Designing a minibinder against an SGNH/GDSL hydrolase

The target is an SGNH/GDSL hydrolase family protein from Eubacteriales. The site lies mostly on helices and mixes hydrophobic, polar and charged side chains.

Target sequence: MKKILLLGDSIRMNYQERVIECLKGKAEVRHPPTNCCFSKYTLRFINNWLKLFEGEKPDIIHWNNGIWDTTTISERVPALTNLGEYVDTMTDIYREMRAFAPEAKIIFATTTPLGDRAGTQKRRDRIAQYNSVIVPVLRDEYGCDIDDLYSFVLPHINEYLAEDTVHLSDLGKEKVGEEVARFLEQYL

Starting binder, 90 residues: MSESRRFRVRGREYEAYRYRRSALVYSGDELVLYIRRRGNRLYVYFFTRGGDVVYFYEYYAPDLPRRLRGSSAFLDLLEEAARRVLREFN

Structure prediction before any mutation:
Amino acid sequence: MKKILLLGDSIRMNYQERVIECLKGKAEVRHPPTNCCFSKYTLRFINNWLKLFEGEKPDIIHWNNGIWDTTTISERVPALTNLGEYVDTMTDIYREMRAFAPEAKIIFATTTPLGDRAGTQKRRDRIAQYNSVIVPVLRDEYGCDIDDLYSFVLPHINEYLAEDTVHLSDLGKEKVGEEVARFLEQYL
Amino acid sequence: MSESRRFRVRGREYEAYRYRRSALVYSGDELVLYIRRRGNRLYVYFFTRGGDVVYFYEYYAPDLPRRLRGSSAFLDLLEEAARRVLREFN
């Protein structure tokens, strides 16, 4: 049975149980028990999390980073991770995963959109901008597959996002989890 | 902080910000180019045509590693590459 590693922030934590449920009997799904936070944090702990199948390697890795990275800290620090730093860190994460699991299918899940109760329009636009840059880098330079959750959620923001317009609603957890499971099934 | 450099192409002002082996090129607050170095190639991502549409293409320079020794040499080459791309697509 294929071994799937799910990494990501609180959005991954939101949909992980639905993914496990949908893939029951088809794949073994593991994830960190905690939030993977921002890209540099994920890089710091990546080698710990790659070992979650213990003496075995994941066959498929599905990961995100973006919401924390694009968070405005202040006017002096408009994003926690600037765009150049984000790309450099995300490609370092990819290389660590590839080094550990030479034959794994590695998938980047695009950062989901925020609604109008989450930060400023500049921050919401920054998510789209970071996705538009990192996707061609990972896909075209590294051969990484893309699960475009941004585009999946965007037309359903009012339904799939909770009241804070950051995290997934109960319906969003179901629908995004089903979409992730459907995407992963193509590699089983 | 990153090194940066301002330049003009066809009367429009741009600013390039270096981060290691890449550069972000802005017009005002708008990202218009992202340039990455990999070996002897520069990968150029152009954001144009009614939104954040990404074009991708390569500059190939056989002696790129030698030309890029030193911090200012990298920004000079990135400015040169940015000027060429912006003239072609503006």

All structures and outcomes here are computed, and none is measured. Each step makes one or more swaps in the working design, the best binder so far. The starting binder has no reliable modelled position on the target.

1. What does changing arginine 36 to tyrosine, in strand 4, do? Prediction: The binder is less likely to bind, by the model. Neither version docks convincingly, so contacts cannot explain why.

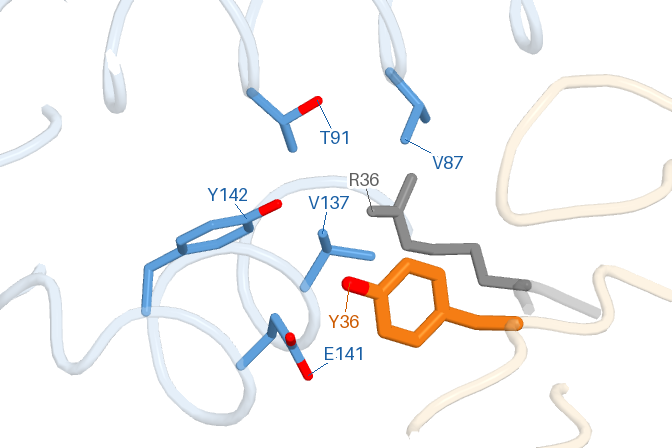
Arginine 36 to tyrosine near target Val137 and Glu141, with the old side chain gray, the new one orange and target residues blue. Dashes in these pictures mark polar contacts in a single prediction; the text counts only contacts that most of the models share.

2. What about arginine 20 to histidine, in a loop? Prediction: The swap is predicted to be neutral. The binder still has no settled position, and the starting design stays.

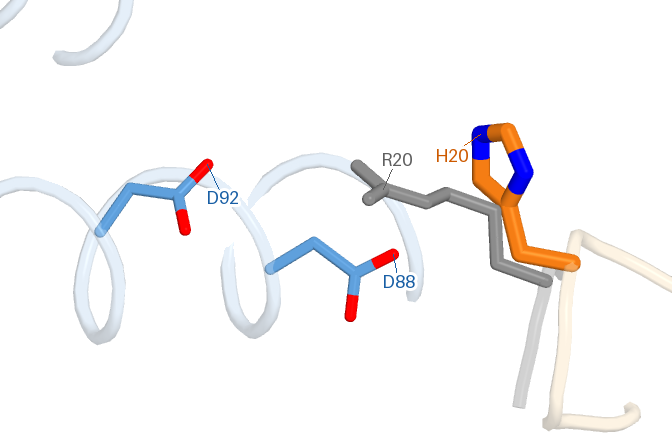
Arginine 20 to histidine near target Asp88 and Asp92.

3. How does phenylalanine 47 to tryptophan, in strand 5, fare? Prediction: It is expected to enhance affinity and is kept. A defined pose appears, with Trp47 lying against target Gln129 and Val133 and hydrogen bonding to Ser132. The larger ring, with an NH that phenylalanine lacks, plausibly suits this partly polar patch.

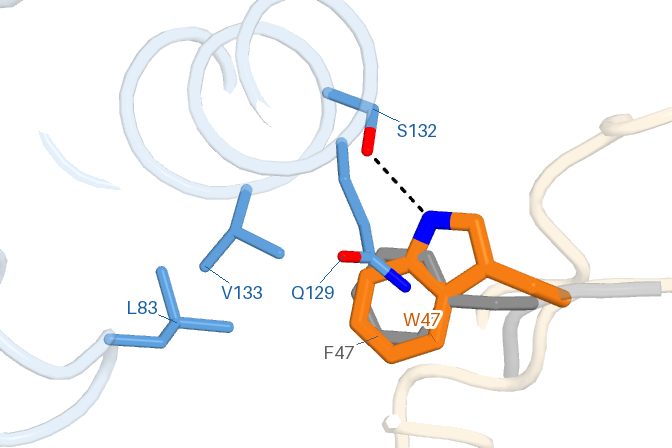
Phenylalanine 47 to tryptophan near target Gln129, Ser132 and Val133, with the old binder overlaid on the new pose.

4. What follows from tyrosine 34 to phenylalanine, in strand 4? Prediction: The modelled interaction gets stronger, and the swap is kept. Both rings touch target Leu83, Gly84, Val87 and Val133, so the gain may come from removing a hydroxyl from nonpolar surroundings.

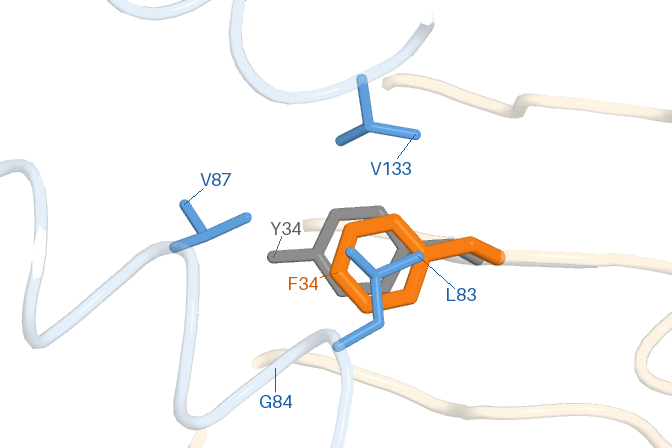
Tyrosine 34 to phenylalanine near target Leu83, Val87 and Val133.

5. What if serine 22 to histidine, in strand 3, accompanies tyrosine 45 to serine, in strand 5? Prediction: The pair is expected to reduce affinity and is dropped. Ser22 grazes target Gly84 and Tyr45 rests on target Val133, whereas the variant cannot be placed reliably. Either added bulk at 22 or lost packing at 45 could be responsible.

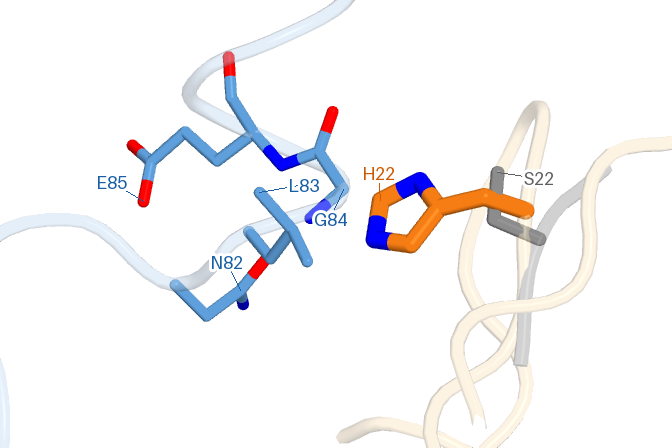
Serine 22 to histidine, overlaid on the earlier pose near target Gly84 and Glu85.

6. How do leucine 24 to alanine, in strand 3, and tyrosine 43 to arginine, in strand 5, fare? Prediction: Together they are predicted to be beneficial, and both are kept. Leu24 lies against target Asn82 and Leu83, while Ala24 only brushes Leu83. Arg43 meets target Glu141 more fully than tyrosine does, and its charge may suit that acid. The pose also shifts, moving binder Tyr19 from target Glu85 onto Asn82 and Leu83, so credit is hard to divide.

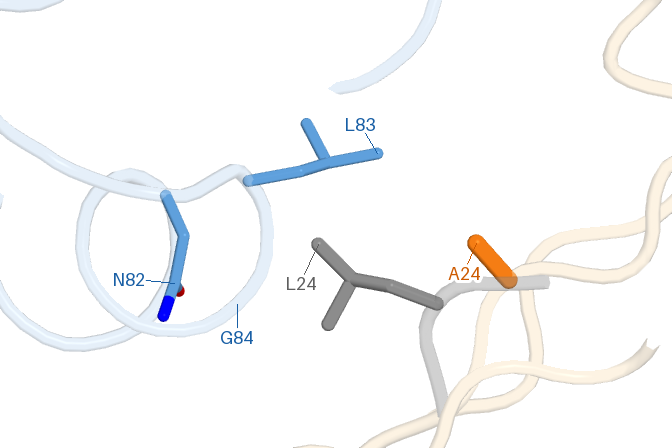
Leucine 24 to alanine near target Asn82 and Leu83.

7. What does aspartate 29 to serine, in a loop, do? Prediction: The modelled interaction is about unchanged, and Asp29 stays. Either residue only skims target Gln129, which may explain the indifference.

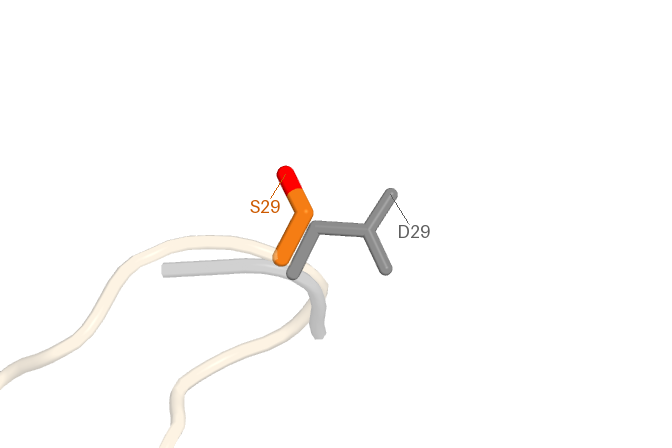
Aspartate 29 to serine, with no target residue near enough to draw.

8. What about tyrosine 45 to arginine? Prediction: The swap is predicted to be deleterious and is dropped. Tyr45 covers target Pro136 and Val137 and hydrogen bonds to Glu141. Of these, arginine retains only Pro136, and binder Arg36 also loses its packing on target Glu141. A new salt bridge to target Asp140 apparently fails to compensate.

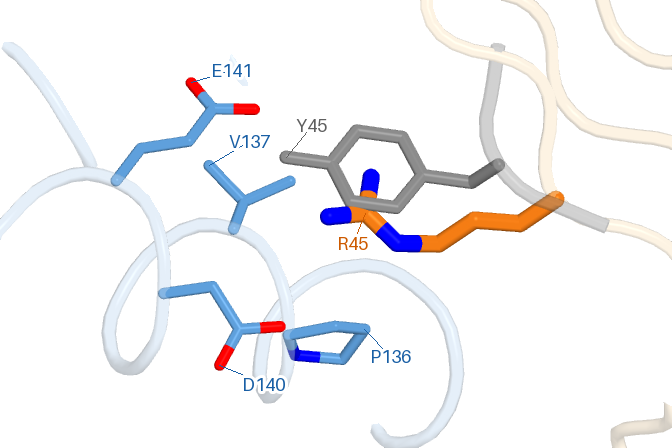
Tyrosine 45 to arginine near target Pro136, Val137, Asp140 and Glu141.

9. What comes of tyrosine 26 to phenylalanine, in strand 3, with leucine 31 to glutamine, in strand 4? Prediction: The modelled interaction gets much weaker, and neither is kept. Tyr26 touches and hydrogen bonds to target Gln129, while Phe26 makes no lasting contact. Gln31 trades leucine's packing on target Gln129 for a backbone hydrogen bond to it and contact with Leu83. The missing hydroxyl is a plausible cause, though not an isolated one.

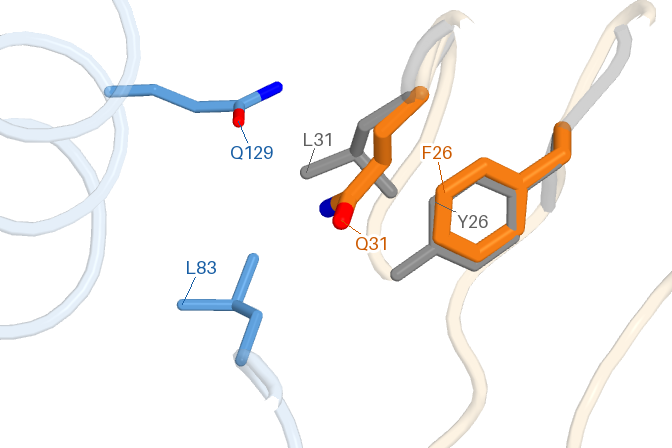
Leucine 31 to glutamine and tyrosine 26 to phenylalanine near target Leu83 and Gln129, with the old binder overlaid on the new pose.

10. How does tyrosine 19 to methionine, in a loop, fare? Prediction: It is expected to reduce affinity, so Tyr19 stays. The ring spans target Asn82, Leu83 and Gly84, while methionine misses Leu83. A flat ring probably covers this surface better than a flexible chain.

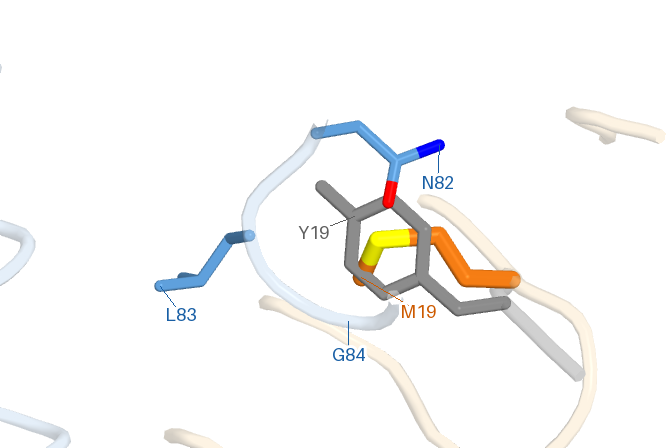
Tyrosine 19 to methionine near target Asn82, Leu83 and Gly84.

11. What if tyrosine 26 to glycine accompanies arginine 43 to glutamate? Prediction: The variant is far less likely to bind, by the model, and is discarded. The defined pose disappears, and with it the contacts of Tyr26 with target Gln129 and Arg43 with target Glu141. Glycine may loosen the strand, and glutamate may repel the target's acids.

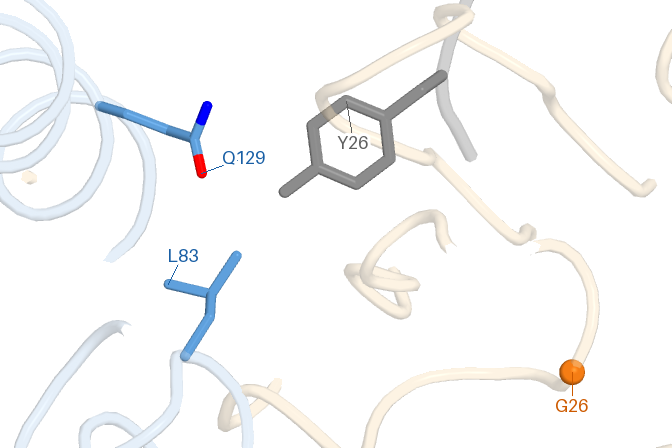
Tyrosine 26 to glycine, overlaid on the earlier pose near target Leu83 and Gln129.

12. What happens when tyrosine 26 to serine joins two strand 4 swaps, glutamate 30 to aspartate and arginine 36 to tyrosine? Prediction: The modelled interaction gets weaker, and all three are dropped. Ser26 loses hold of target Gln129, and neither acid at 30 makes steady contact. Tyr36 adds contacts with target Thr91 and Tyr142, including a hydrogen bond to the latter, but the salt bridges from binder Arg36 and Arg38 to target Glu141 vanish. The losses seem to outweigh the broader packing.

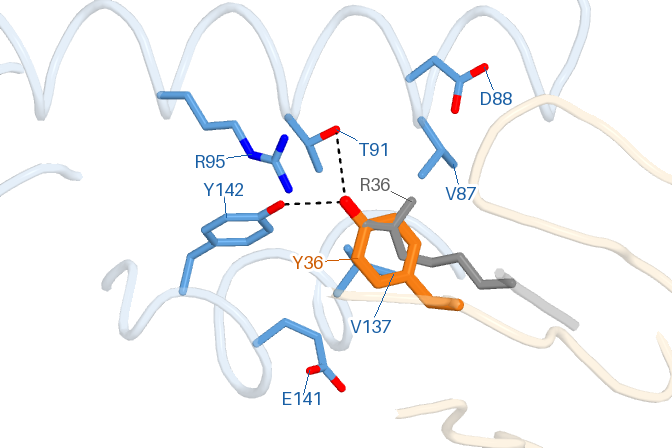
Arginine 36 to tyrosine near target Thr91, Glu141 and Tyr142.

13. What about arginine 21 to lysine, in a loop, with arginine 43 to lysine? Prediction: The pair is predicted to be neutral, and both arginines stay. Arg21 sits near the like-charged target Arg95, whereas Lys21 touches target Asp88. Lys43 still meets target Glu141, suggesting that either positive side chain serves there.

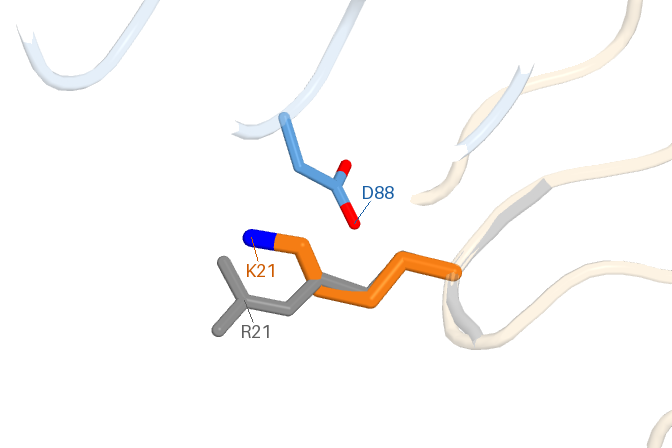
Arginine 21 to lysine near target Asp88.

14. What does arginine 36 to glutamine do? Prediction: It is expected to reduce affinity sharply and is rejected. Arg36 lies along target Val87 and Val137 and forms a salt bridge with Glu141. The shorter, uncharged glutamine keeps only Val137, and binder Tyr45 loses its hydrogen bond to target Glu141. Both reach and charge probably matter.

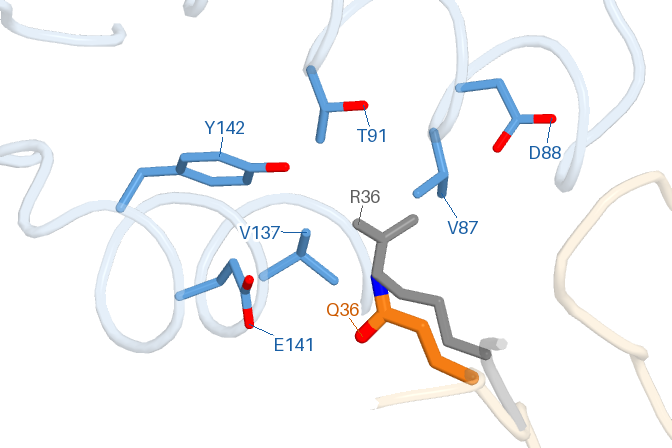
Arginine 36 to glutamine near target Val87, Val137 and Glu141.

15. How do leucine 31 to valine and, in a loop, valine 53 to proline fare? Prediction: The binder is more likely to bind, by the model, and both enter the working design. Val31 replaces packing on target Gln129 with a backbone hydrogen bond to it and contact with Leu83. Pro53 gives up valine's contact with target Pro136. The pose shifts, letting binder Tyr19 hydrogen bond to target Asn82 and binder Arg20 pair with target Asp92. Gln31 in step 9 makes the same contacts as Val31, so those alone do not ensure a gain.

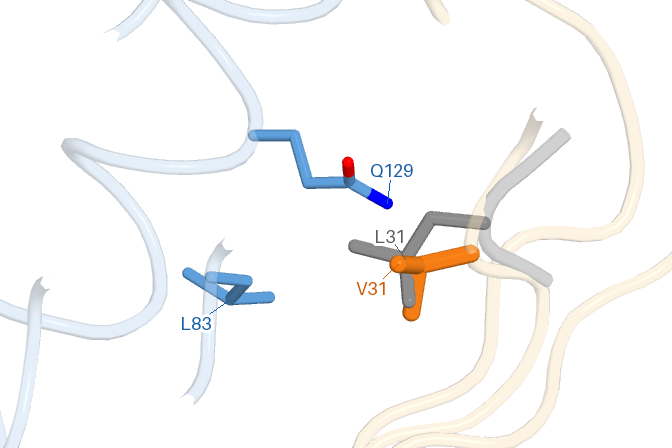
Leucine 31 to valine near target Leu83 and Gln129, with the old binder overlaid on the new pose.

16. What follows from tyrosine 45 to leucine with two loop swaps, valine 54 to arginine and phenylalanine 56 to proline? Prediction: The set is expected to enhance affinity and is kept. Leu45 retains target Val133 but releases Pro136. Position 54 moves from target Ser132 to Tyr150, and Pro56 brushes target Ser132 where phenylalanine has no stable contact. Binder Pro53 now settles on target Asp125 and Ala128. A better-seated loop may explain the gain, but no swap is tested alone.

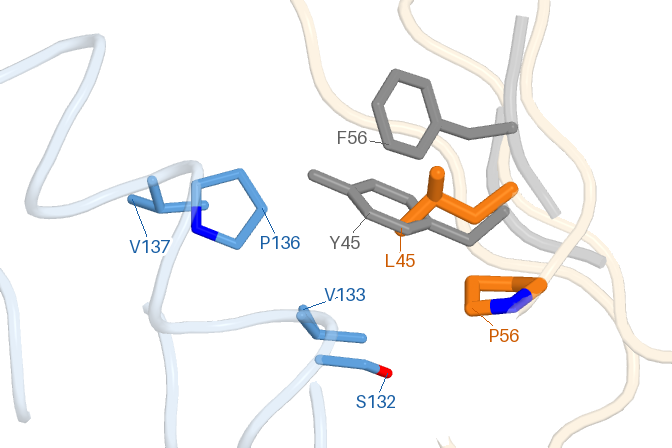
Tyrosine 45 to leucine and phenylalanine 56 to proline near target Ser132, Val133 and Pro136.

17. What about phenylalanine 34 to methionine? Prediction: The modelled interaction gets weaker, so Phe34 stays. Methionine keeps target Leu83 and Val133 but loses Val87, suggesting that the ring fills this hydrophobic patch better.

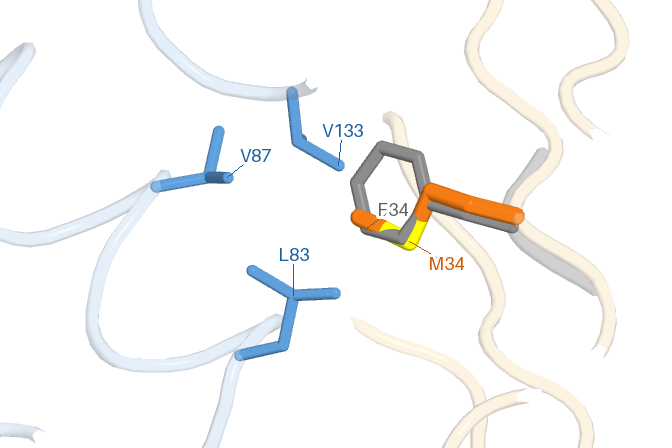
Phenylalanine 34 to methionine near target Leu83, Val87 and Val133.

18. What comes of arginine 21 to tryptophan with arginine 36 to phenylalanine? Prediction: The pair is predicted to be deleterious and is dropped. In the working design, both arginines form salt bridges with target Glu141. Trp21 only grazes target Asp88 and Arg95, while Phe36 keeps target Val137 and adds Pro136. The lost charge pairing is the likely cost.

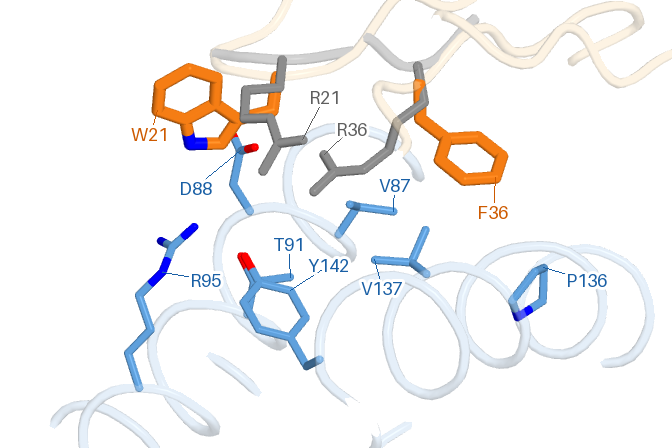
Arginine 36 to phenylalanine and arginine 21 to tryptophan near target Asp88, Arg95, Pro136 and Val137.

The best design overall emerges from step 16 and carries the swaps of steps 3, 4, 6, 15 and 16. By the model, it is far more likely to bind than the start, and its interface is predicted with confidence.

Final sequence: MSESRRFRVRGREYEAYRYRRSAAVYSGDEVVLFIRRRGNRLRVLFWTRGGDPRYPYEYYAPDLPRRLRGSSAFLDLLEEAARRVLREFN

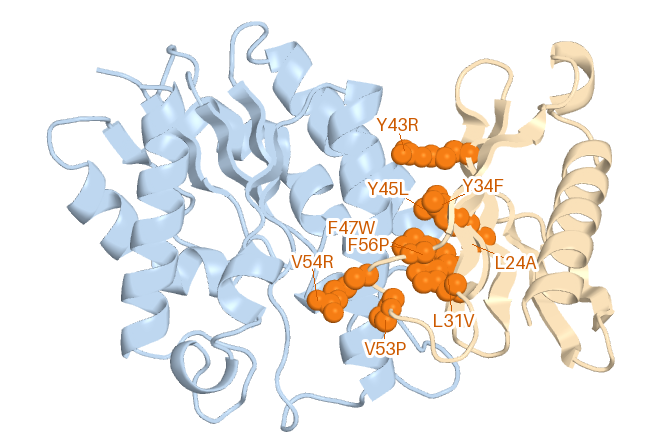
The final complex, with the target pale blue, the binder pale orange and side chains that differ from the start as orange spheres.

The predictions favor a hydrophobic center built on binder Phe34, over target Leu83, Val87 and Val133, and binder Trp47, over target Gln129 and Val133. A tyrosine at 19 covers target Asn82 and Gly84. Single swaps support all three rings, whereas binder Ala24, Val31, Arg43, Leu45, Pro53, Arg54 and Pro56 are favored only in combinations.

Around that center, they favor long, positive side chains facing the target's acids. Binder Arg36 is the clearest case, joined by Arg21 and Arg38 at target Glu141. Binder Arg43 pairs with target Asp140, and binder Arg20 with target Asp88 and Asp92.

They disfavor uncharged replacements at 36, methionine at 19 or 34, and arginine at 45, despite its salt bridge. Glutamate at 43 is suspect too. Keeping binder Tyr26 looks prudent, since every variant replacing it is predicted to bind less well, although it is never changed alone and is not among the final contacts.